# Shaping a minibinder for a hydrogenase maturation protease

How can a small helical protein cover a surface where oily and charged side chains sit side by side? This site on a Planctomycetota hydrogenase maturation protease mixes leucine, isoleucine and valine with arginine, glutamate and serine. Covering nonpolar groups is generally favorable, while covering polar ones costs them their contact with water.

Target sequence: MKSGALDHLILVVVGASLRGEMMDRPLGYRIADEIRQRLGKTSLWQTLVISDVLYLNDQRLTCLPTVSIGGPGVNNLAGVLYRELSPVLTVDGVLVVQMDPDQQDHRCSLWGMNHEQTVEALELFLKLGHLDHFLAGVTGQTQVK

Starting binder, 73 residues: QDYTFEELAQLDLDTLIELYLEKLQQNYGMSEEQAQEFLAEFEDMDDEDRHDLLVEVIQNIMLEKKTIDKFFN

The two are predicted to dock like this:
Amino acid sequence: MKSGALDHLILVVVGASLRGEMMDRPLGYRIADEIRQRLGKTSLWQTLVISDVLYLNDQRLTCLPTVSIGGPGVNNLAGVLYRELSPVLTVDGVLVVQMDPDQQDHRCSLWGMNHEQTVEALELFLKLGHLDHFLAGVTGQTQVK
Amino acid sequence: QDYTFEELAQLDLDTLIELYLEKLQQNYGMSEEQAQEFLAEFEDMDDEDRHDLLVEVIQNIMLEKKTIDKFFN
Repeated sequence: MKSGALDHLILVVVGASLRGEMMDRPLGYRIADEIRQRLGKTSLWQTLVISDVLYLNDQRLTCLPTVSIGGPGVNNLAGVLYRELSPVLTVDGVLVVQMDPDQQDHRCSLWGMNHEQTVEALELFLKLGHLDHFLAGVTGQTQVK
Repeated sequence: QDYTFEELAQLDLDTLIELYLEKLQQNYGMSEEQAQEFLAEFEDMDDEDRHDLLVEVIQNIMLEKKTIDKFFN
């Protein structure tokens, strides 16, 4: 239970650099759309796409459920989460999906060694039901499409 | 200073560059040196592409901070 904070905000975090803005922010918008579709248009939950620099410099944000996309070279949050979360999926050391399987930590991280592989990590995150698992943990409810 | 998307799109490139450096420092807390490093990533683009991307990126910086502040106020 979050005291004194917004109870219904999910963050999607991308790198603030030009590469993060050009390549990964569109993926961030795609994740936000996938979240909104799963939660439905009557949901109280809102989803925002923000930069890693804003996220890391505002302590109010670090307690919120978060999906980070883009590797540590372009997204500093990915670097932090690499040390703090266990992988739930790796493919030959080139794709990374990290998420707390017990959903006590509501942060997750998606990336690959290049942009194409970051897209593949996102596709697997969606296809294998990891986003659904994340949202169930965050909201306490199984999602209805 | 708040700009609409239309107002940003009407600014010339030199003005957008200065605004980008300003917003990186104000909204993200970067030093001038850090902000210049971010700006350097635009150097390999033609002016039209730089203009359009700067408009979009500046808008994102301004809107995300404003939106986040509203959620906590």

All structures and binding effects here are computed, not measured. Each variant carries one or more swaps in the binder and is compared with the template, the best design so far.

## The middle of the interface and the binder's tail

What does Y28W do in the binder's second helix?

Prediction: A loss. The tyrosine lies against target S51, V53 and L54, hydrogen bonding to S51 and, through a backbone link, to N57. Tryptophan may be too broad for this space, though the variant cannot be placed reliably.

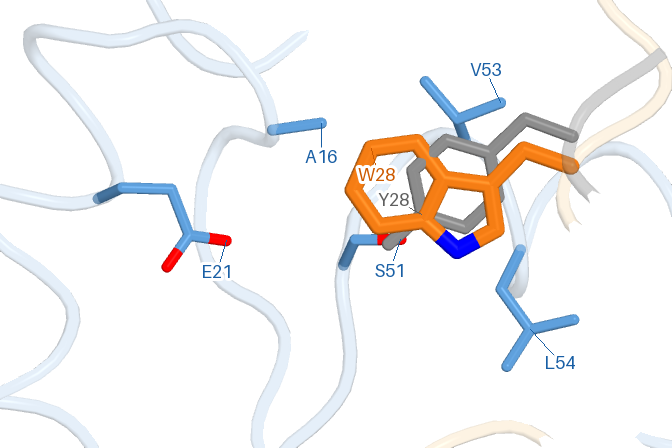
Y28W near target S51, V53 and L54, with the old side chain gray, the new one orange and target residues blue. Each close-up shows one of several predicted models, with close polar atoms joined by dashes; only those that persist from model to model count as bonds in the text.

How does E64I fare in the binder's fourth helix?

Prediction: The effect is negative. The glutamate forms a salt bridge with target R25, hydrogen bonds to S51 and touches I50 and L54. The new pose is uncertain, but isoleucine cannot supply those polar interactions, which plausibly explains the loss.

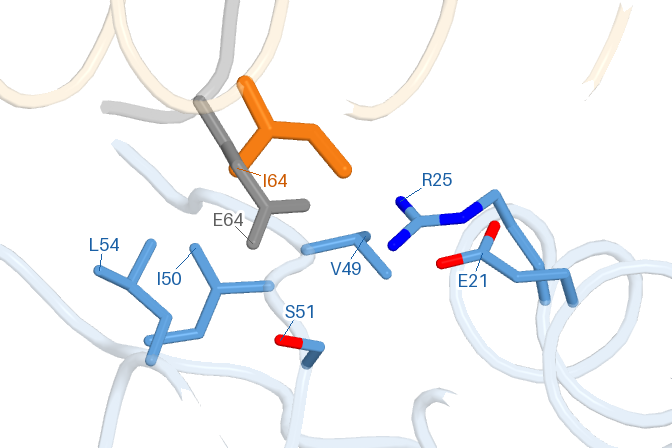
E64I beside target R25, I50, S51 and L54.

What happens when E64W is paired with F72I, near the binder's C terminus?

Prediction: A large loss, with no dependable pose. The swaps remove both the glutamate that pairs with target R25 and the ring that rests on target R60 and L61. Their separate costs are unknown.

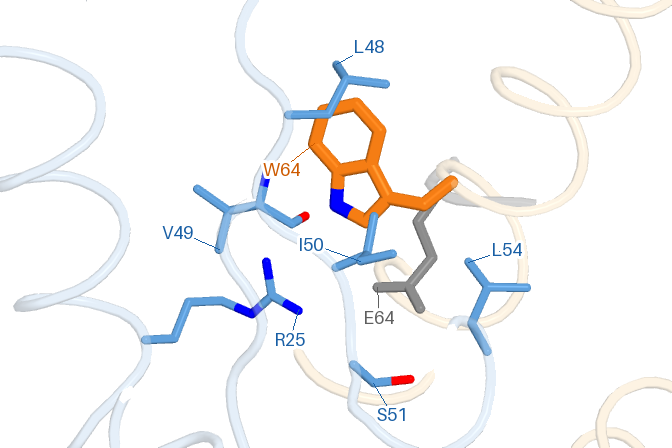
E64W among target R25, I50, S51 and L54.

## The target's serine loop and the neighboring helix

What follows from F38T in the binder's third helix?

Prediction: The effect is strongly negative. The phenylalanine covers A16 and S17 in a target loop. Threonine is probably too short to do the same, although the model cannot settle on a binding mode.

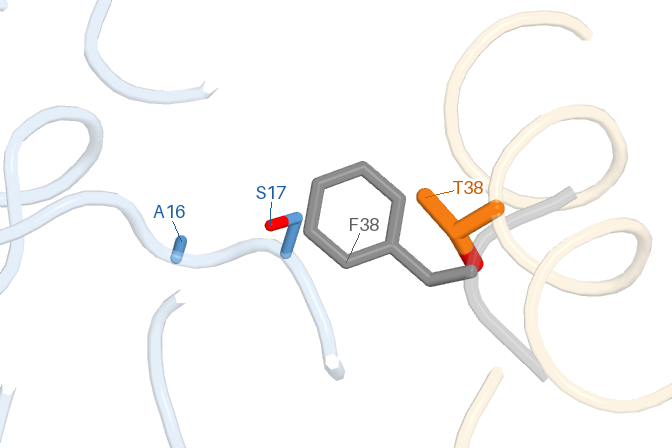
F38T next to target A16 and S17.

How does Y28N compare with the template?

Prediction: It brings a large loss and an unreliable pose. Asparagine can hydrogen bond, but it lacks the ring that spreads over target S51, V53 and L54. Polarity alone seems insufficient here.

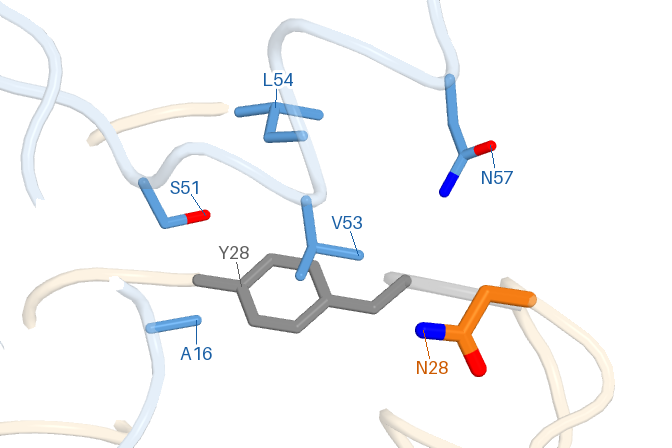
Y28N, laid onto the earlier design's pose, near target S51, V53 and L54.

What is the effect of F38A?

Prediction: Another large loss, again without a trustworthy pose. A methyl group replaces the ring over target A16 and S17. Together with threonine, this suggests that the position needs a sizable nonpolar side chain.

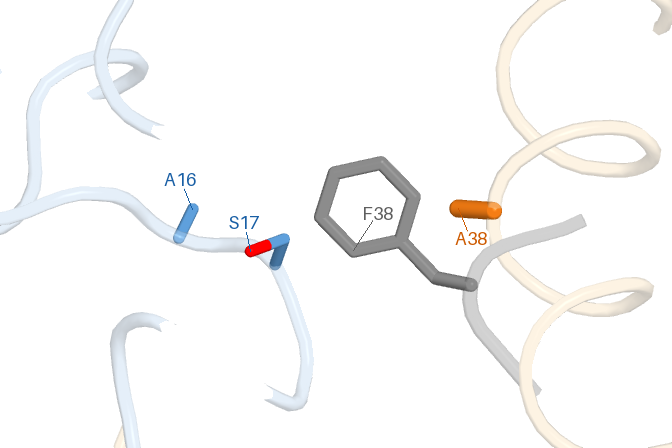
F38A facing target A16 and S17.

## Along the fourth helix and its tail

What does F72L do in the binder's tail?

Prediction: A gain. Leucine keeps the phenylalanine's contacts with target R60 and L61 and also reaches L6, while binder E56 picks up target M22. The branched side chain may fit between the target's leucines better than a flat ring. F72L joins the template.

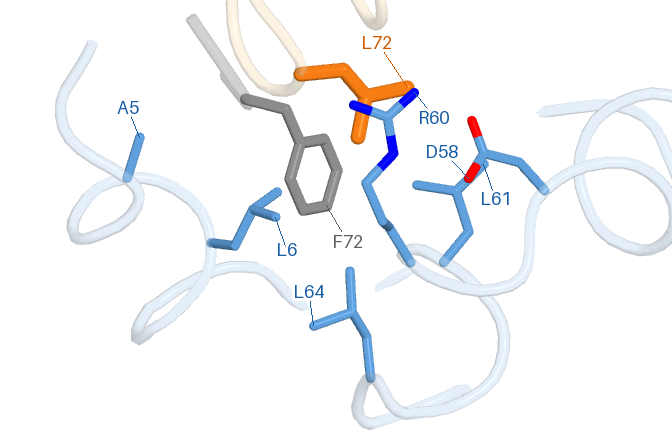
F72L among target L6, R60 and L61.

How does N60G fare midway along the fourth helix?

Prediction: The effect is strongly negative. The asparagine hydrogen bonds to target E21 and leans on R25. Glycine has no side chain to do either and tends to weaken helices. Both could matter, and the variant's placement is too uncertain to decide.

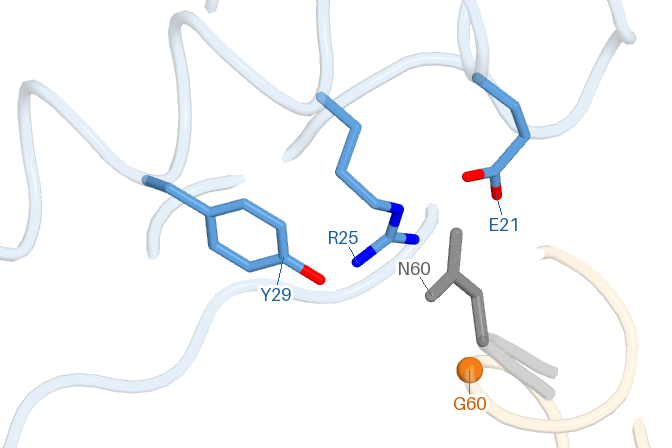
N60G opposite target E21 and R25.

## Around the target's L18

What comes of L53D, earlier in the same helix?

Prediction: The effect is positive. Aspartate touches target L18 and M22, as leucine does, and binder N60 adds packing against target E21. No new salt bridge appears, so the contacts do not explain why a charge helps beside nonpolar residues. L53D is carried forward.

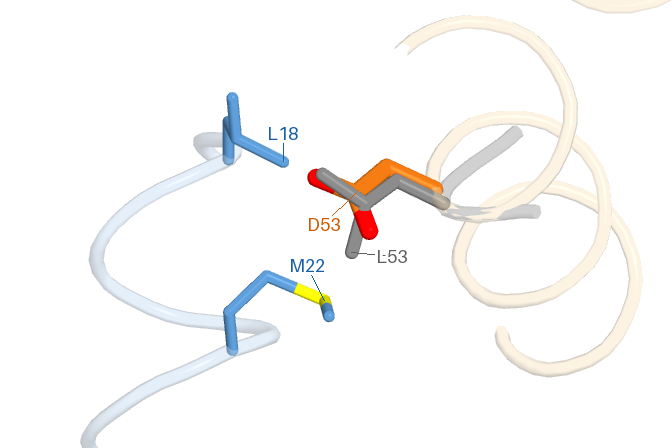
L53D beside target L18 and M22.

How does this template respond to F38L?

Prediction: With a loss. Leucine keeps target S17 but lets go of A16. Binder Y28 and E41 add some packing, yet E41 loses a hydrogen bond to the backbone of target R19, and binder N60 no longer packs against target E21. Reduced coverage of the loop may contribute.

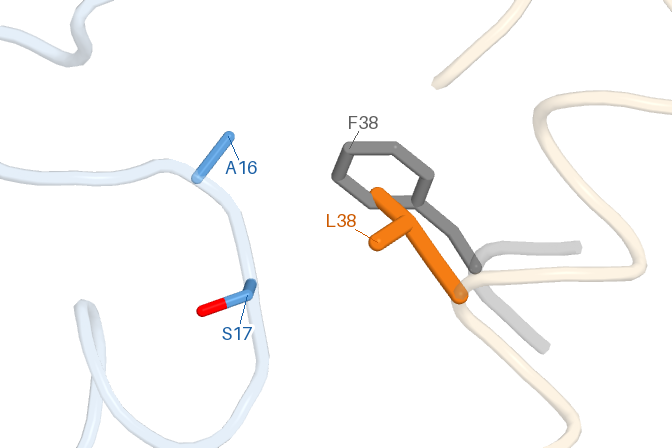
F38L near target A16 and S17.

What does M45Y do in the loop before the binder's fourth helix?

Prediction: A loss. Methionine only grazes target L18, whereas tyrosine sits against it, and binder N60 loses its packing on target E21. The closer contact with L18 brings no net benefit, for reasons the structure leaves unclear.

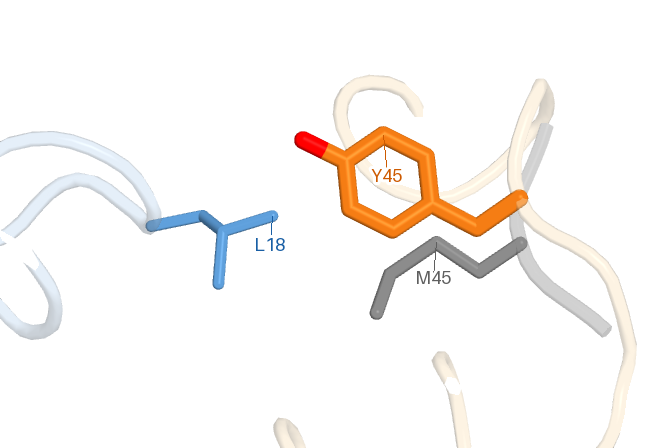
M45Y next to target L18.

## The polar center

What happens when M30A, in a binder loop, is combined with E64T?

Prediction: A gain, and both swaps enter the template. Alanine only brushes target V53 and N57, where methionine packs against V53. Threonine gives up the glutamate's contacts with target S51 and L54, keeps I50 and replaces the salt bridge to R25 with a hydrogen bond. A negative charge close to target E21 also disappears.

Meanwhile, binder Y28 trades its hydrogen bond to target S51 for one to E21 and adds packing on A16 and S51. Relieving repulsion while keeping a polar partner for R25 may help, which would fit the loss with isoleucine. Neither swap is tested alone, so neither can take the credit.

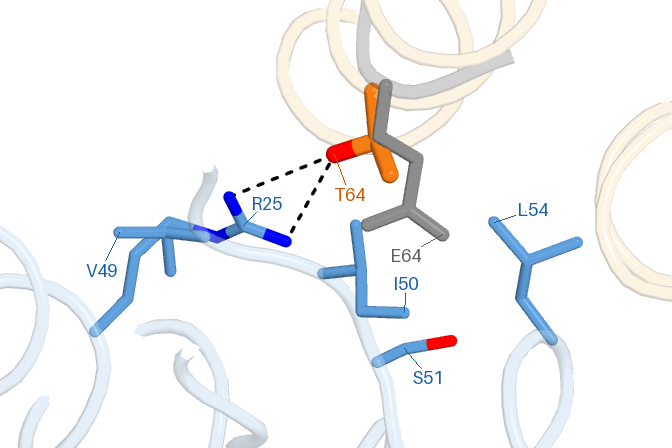
E64T near target R25, I50, S51 and L54.

How does Y28K fare in this setting?

Prediction: The effect is strongly negative. The tyrosine now touches target A16, S51, V53 and L54 and hydrogen bonds to E21 and R25. Lysine could in principle pair with E21, but it lacks a ring and might repel R25. No convincing pose emerges to check this.

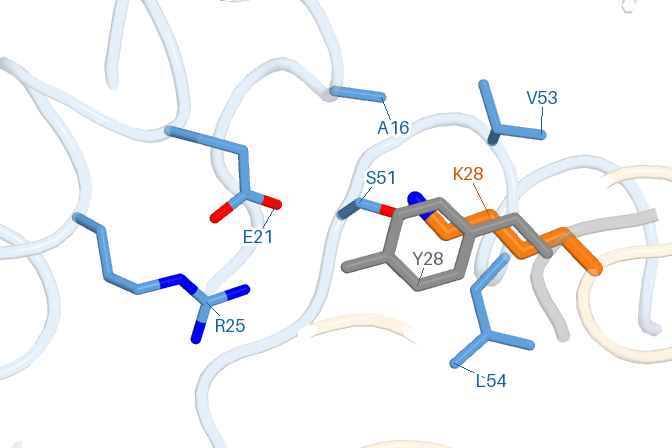
Y28K among target E21, R25, V53 and L54.

What about Y28F, which removes the hydroxyl?

Prediction: A loss. Phenylalanine preserves the ring's packing and the backbone link to target N57, but the hydrogen bonds to target E21 and R25 vanish. A new salt bridge between binder E41 and target R19 does not rescue the variant. The hydroxyl appears to contribute beyond the ring itself.

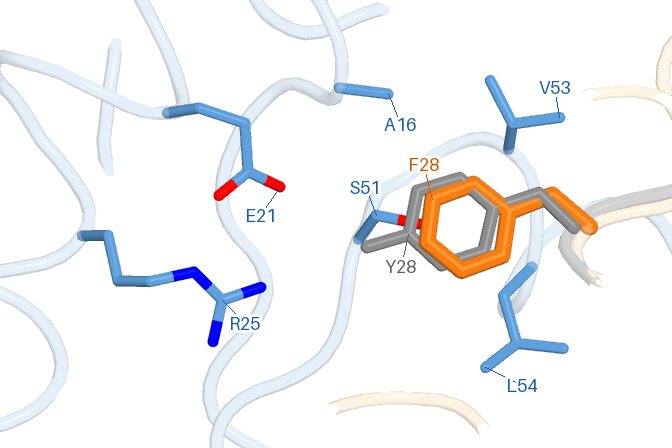
Y28F with target A16, E21, R25, V53 and L54.

## The two flanks

What does L72E do in the tail?

Prediction: It gives a large loss. Glutamate forms a salt bridge with target R60, but leaves L6 and approaches the like charge of D58. Binder T64 also loses its hydrogen bond to target R25, and binder I68 shifts from target L61 to L48. Repulsion and lost nonpolar contact probably outweigh the new ion pair.

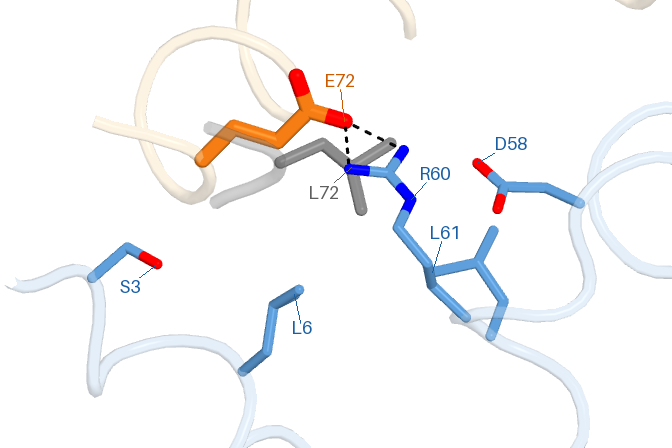
L72E near target L6, D58, R60 and L61.

How does F38L fare now that the template includes M30A and E64T?

Prediction: Essentially no change, and the template keeps F38. Leucine lacks the ring's contact with target V53, and binder D53 loses target L18, but this time leucine covers both A16 and S17. Keeping A16 may be why it is tolerated here and not earlier.

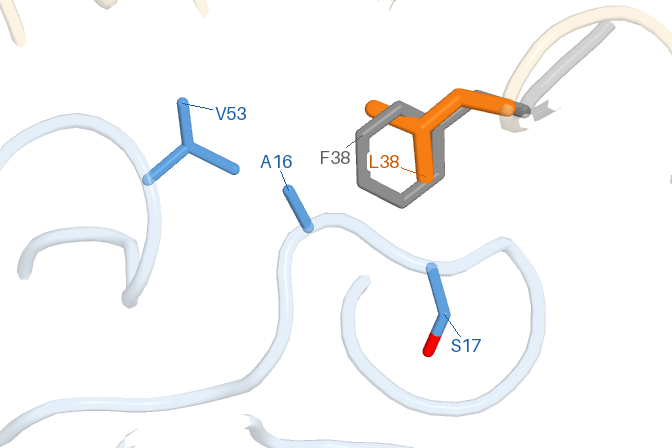
F38L beside target A16, S17 and V53.

## Across from the target's E21 and M22

What is the effect of V57A in the fourth helix?

Prediction: Negative. Valine rests against target E21, while alanine loses that contact and only skims M22. The smaller side chain probably leaves a gap between the helices.

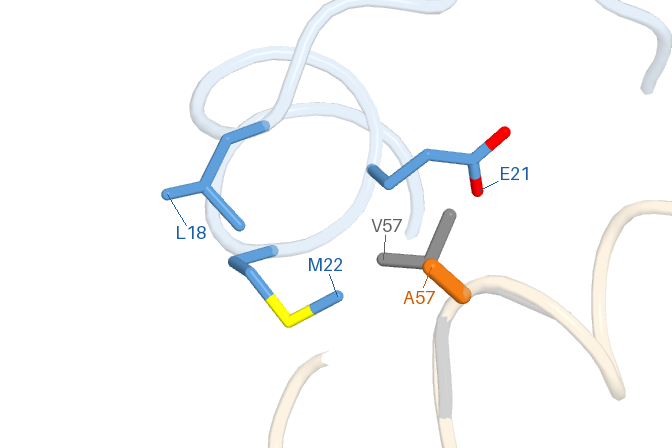
V57A facing target L18, E21 and M22.

How does the neighboring swap E56I compare?

Prediction: The effect is neutral, so E56 stays. Glutamate and isoleucine both touch target M22, with no other contacts changing. Charge seems to matter little at this position.

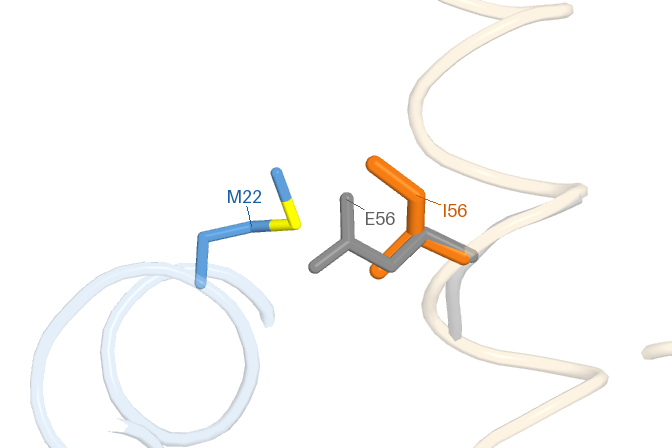
E56I against target M22.

What follows from Y28A?

Prediction: A large loss. Of the tyrosine's contacts, alanine retains only target V53. Farther away, binder T64 loses its hydrogen bond to target R25, and binder I68 gains target L48 as F71 loses it. The tyrosine may therefore help hold the wider interface in position.

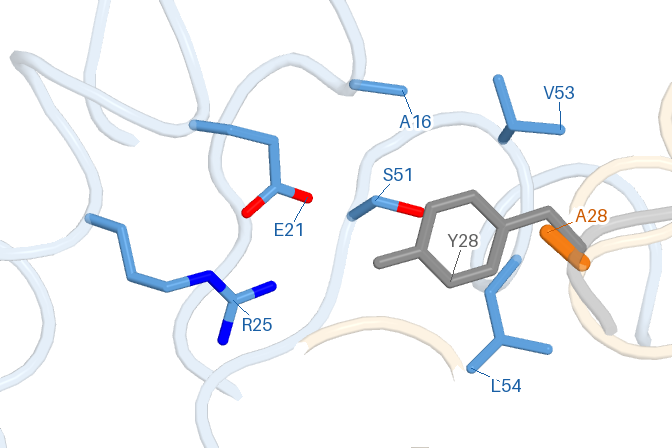
Y28A among target A16, E21, R25, V53 and L54.

## What this target wants from a binder

The best design combines M30A, L53D, E64T and F72L. It shows a large predicted gain over the start, and its interface is modelled with confidence.

Final binder: QDYTFEELAQLDLDTLIELYLEKLQQNYGASEEQAQEFLAEFEDMDDEDRHDDLVEVIQNIMLTKKTIDKFLN

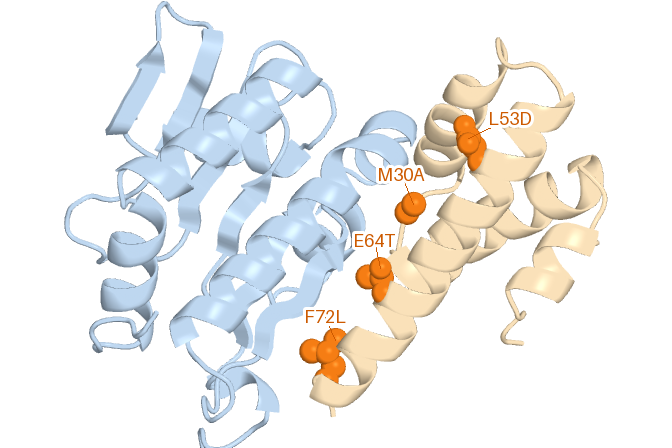
The whole final complex, with the target pale blue, the binder pale orange and side chains that differ from the start as orange spheres.

At the center, the predictions favor tyrosine at binder position 28, with its ring on target A16, S51, V53 and L54 and its hydroxyl toward E21 and R25. Every replacement tried gives a predicted loss. Binder N60 and T64 supply further polar partners for target E21 and R25, although threonine's advantage is seen only together with A30. Valine does better than alanine at binder position 57.

On one flank, the predictions favor a bulky nonpolar residue at binder position 38 to cover target A16 and S17. Phenylalanine is the more dependable choice, with leucine matching it in only one template. Nearby, aspartate is preferred to leucine at position 53 for unclear reasons, and position 56 accepts glutamate or isoleucine.

On the other flank, they favor leucine at binder position 72, against target L6 and R60. Binder T67, I68 and F71 extend the contact over target L9, L48 and L61, but no variant tests them.

The predictions argue against small side chains at binder positions 28 and 38, glycine at 60, isoleucine at 64, tyrosine at 45 and a negative charge at 72, next to target D58.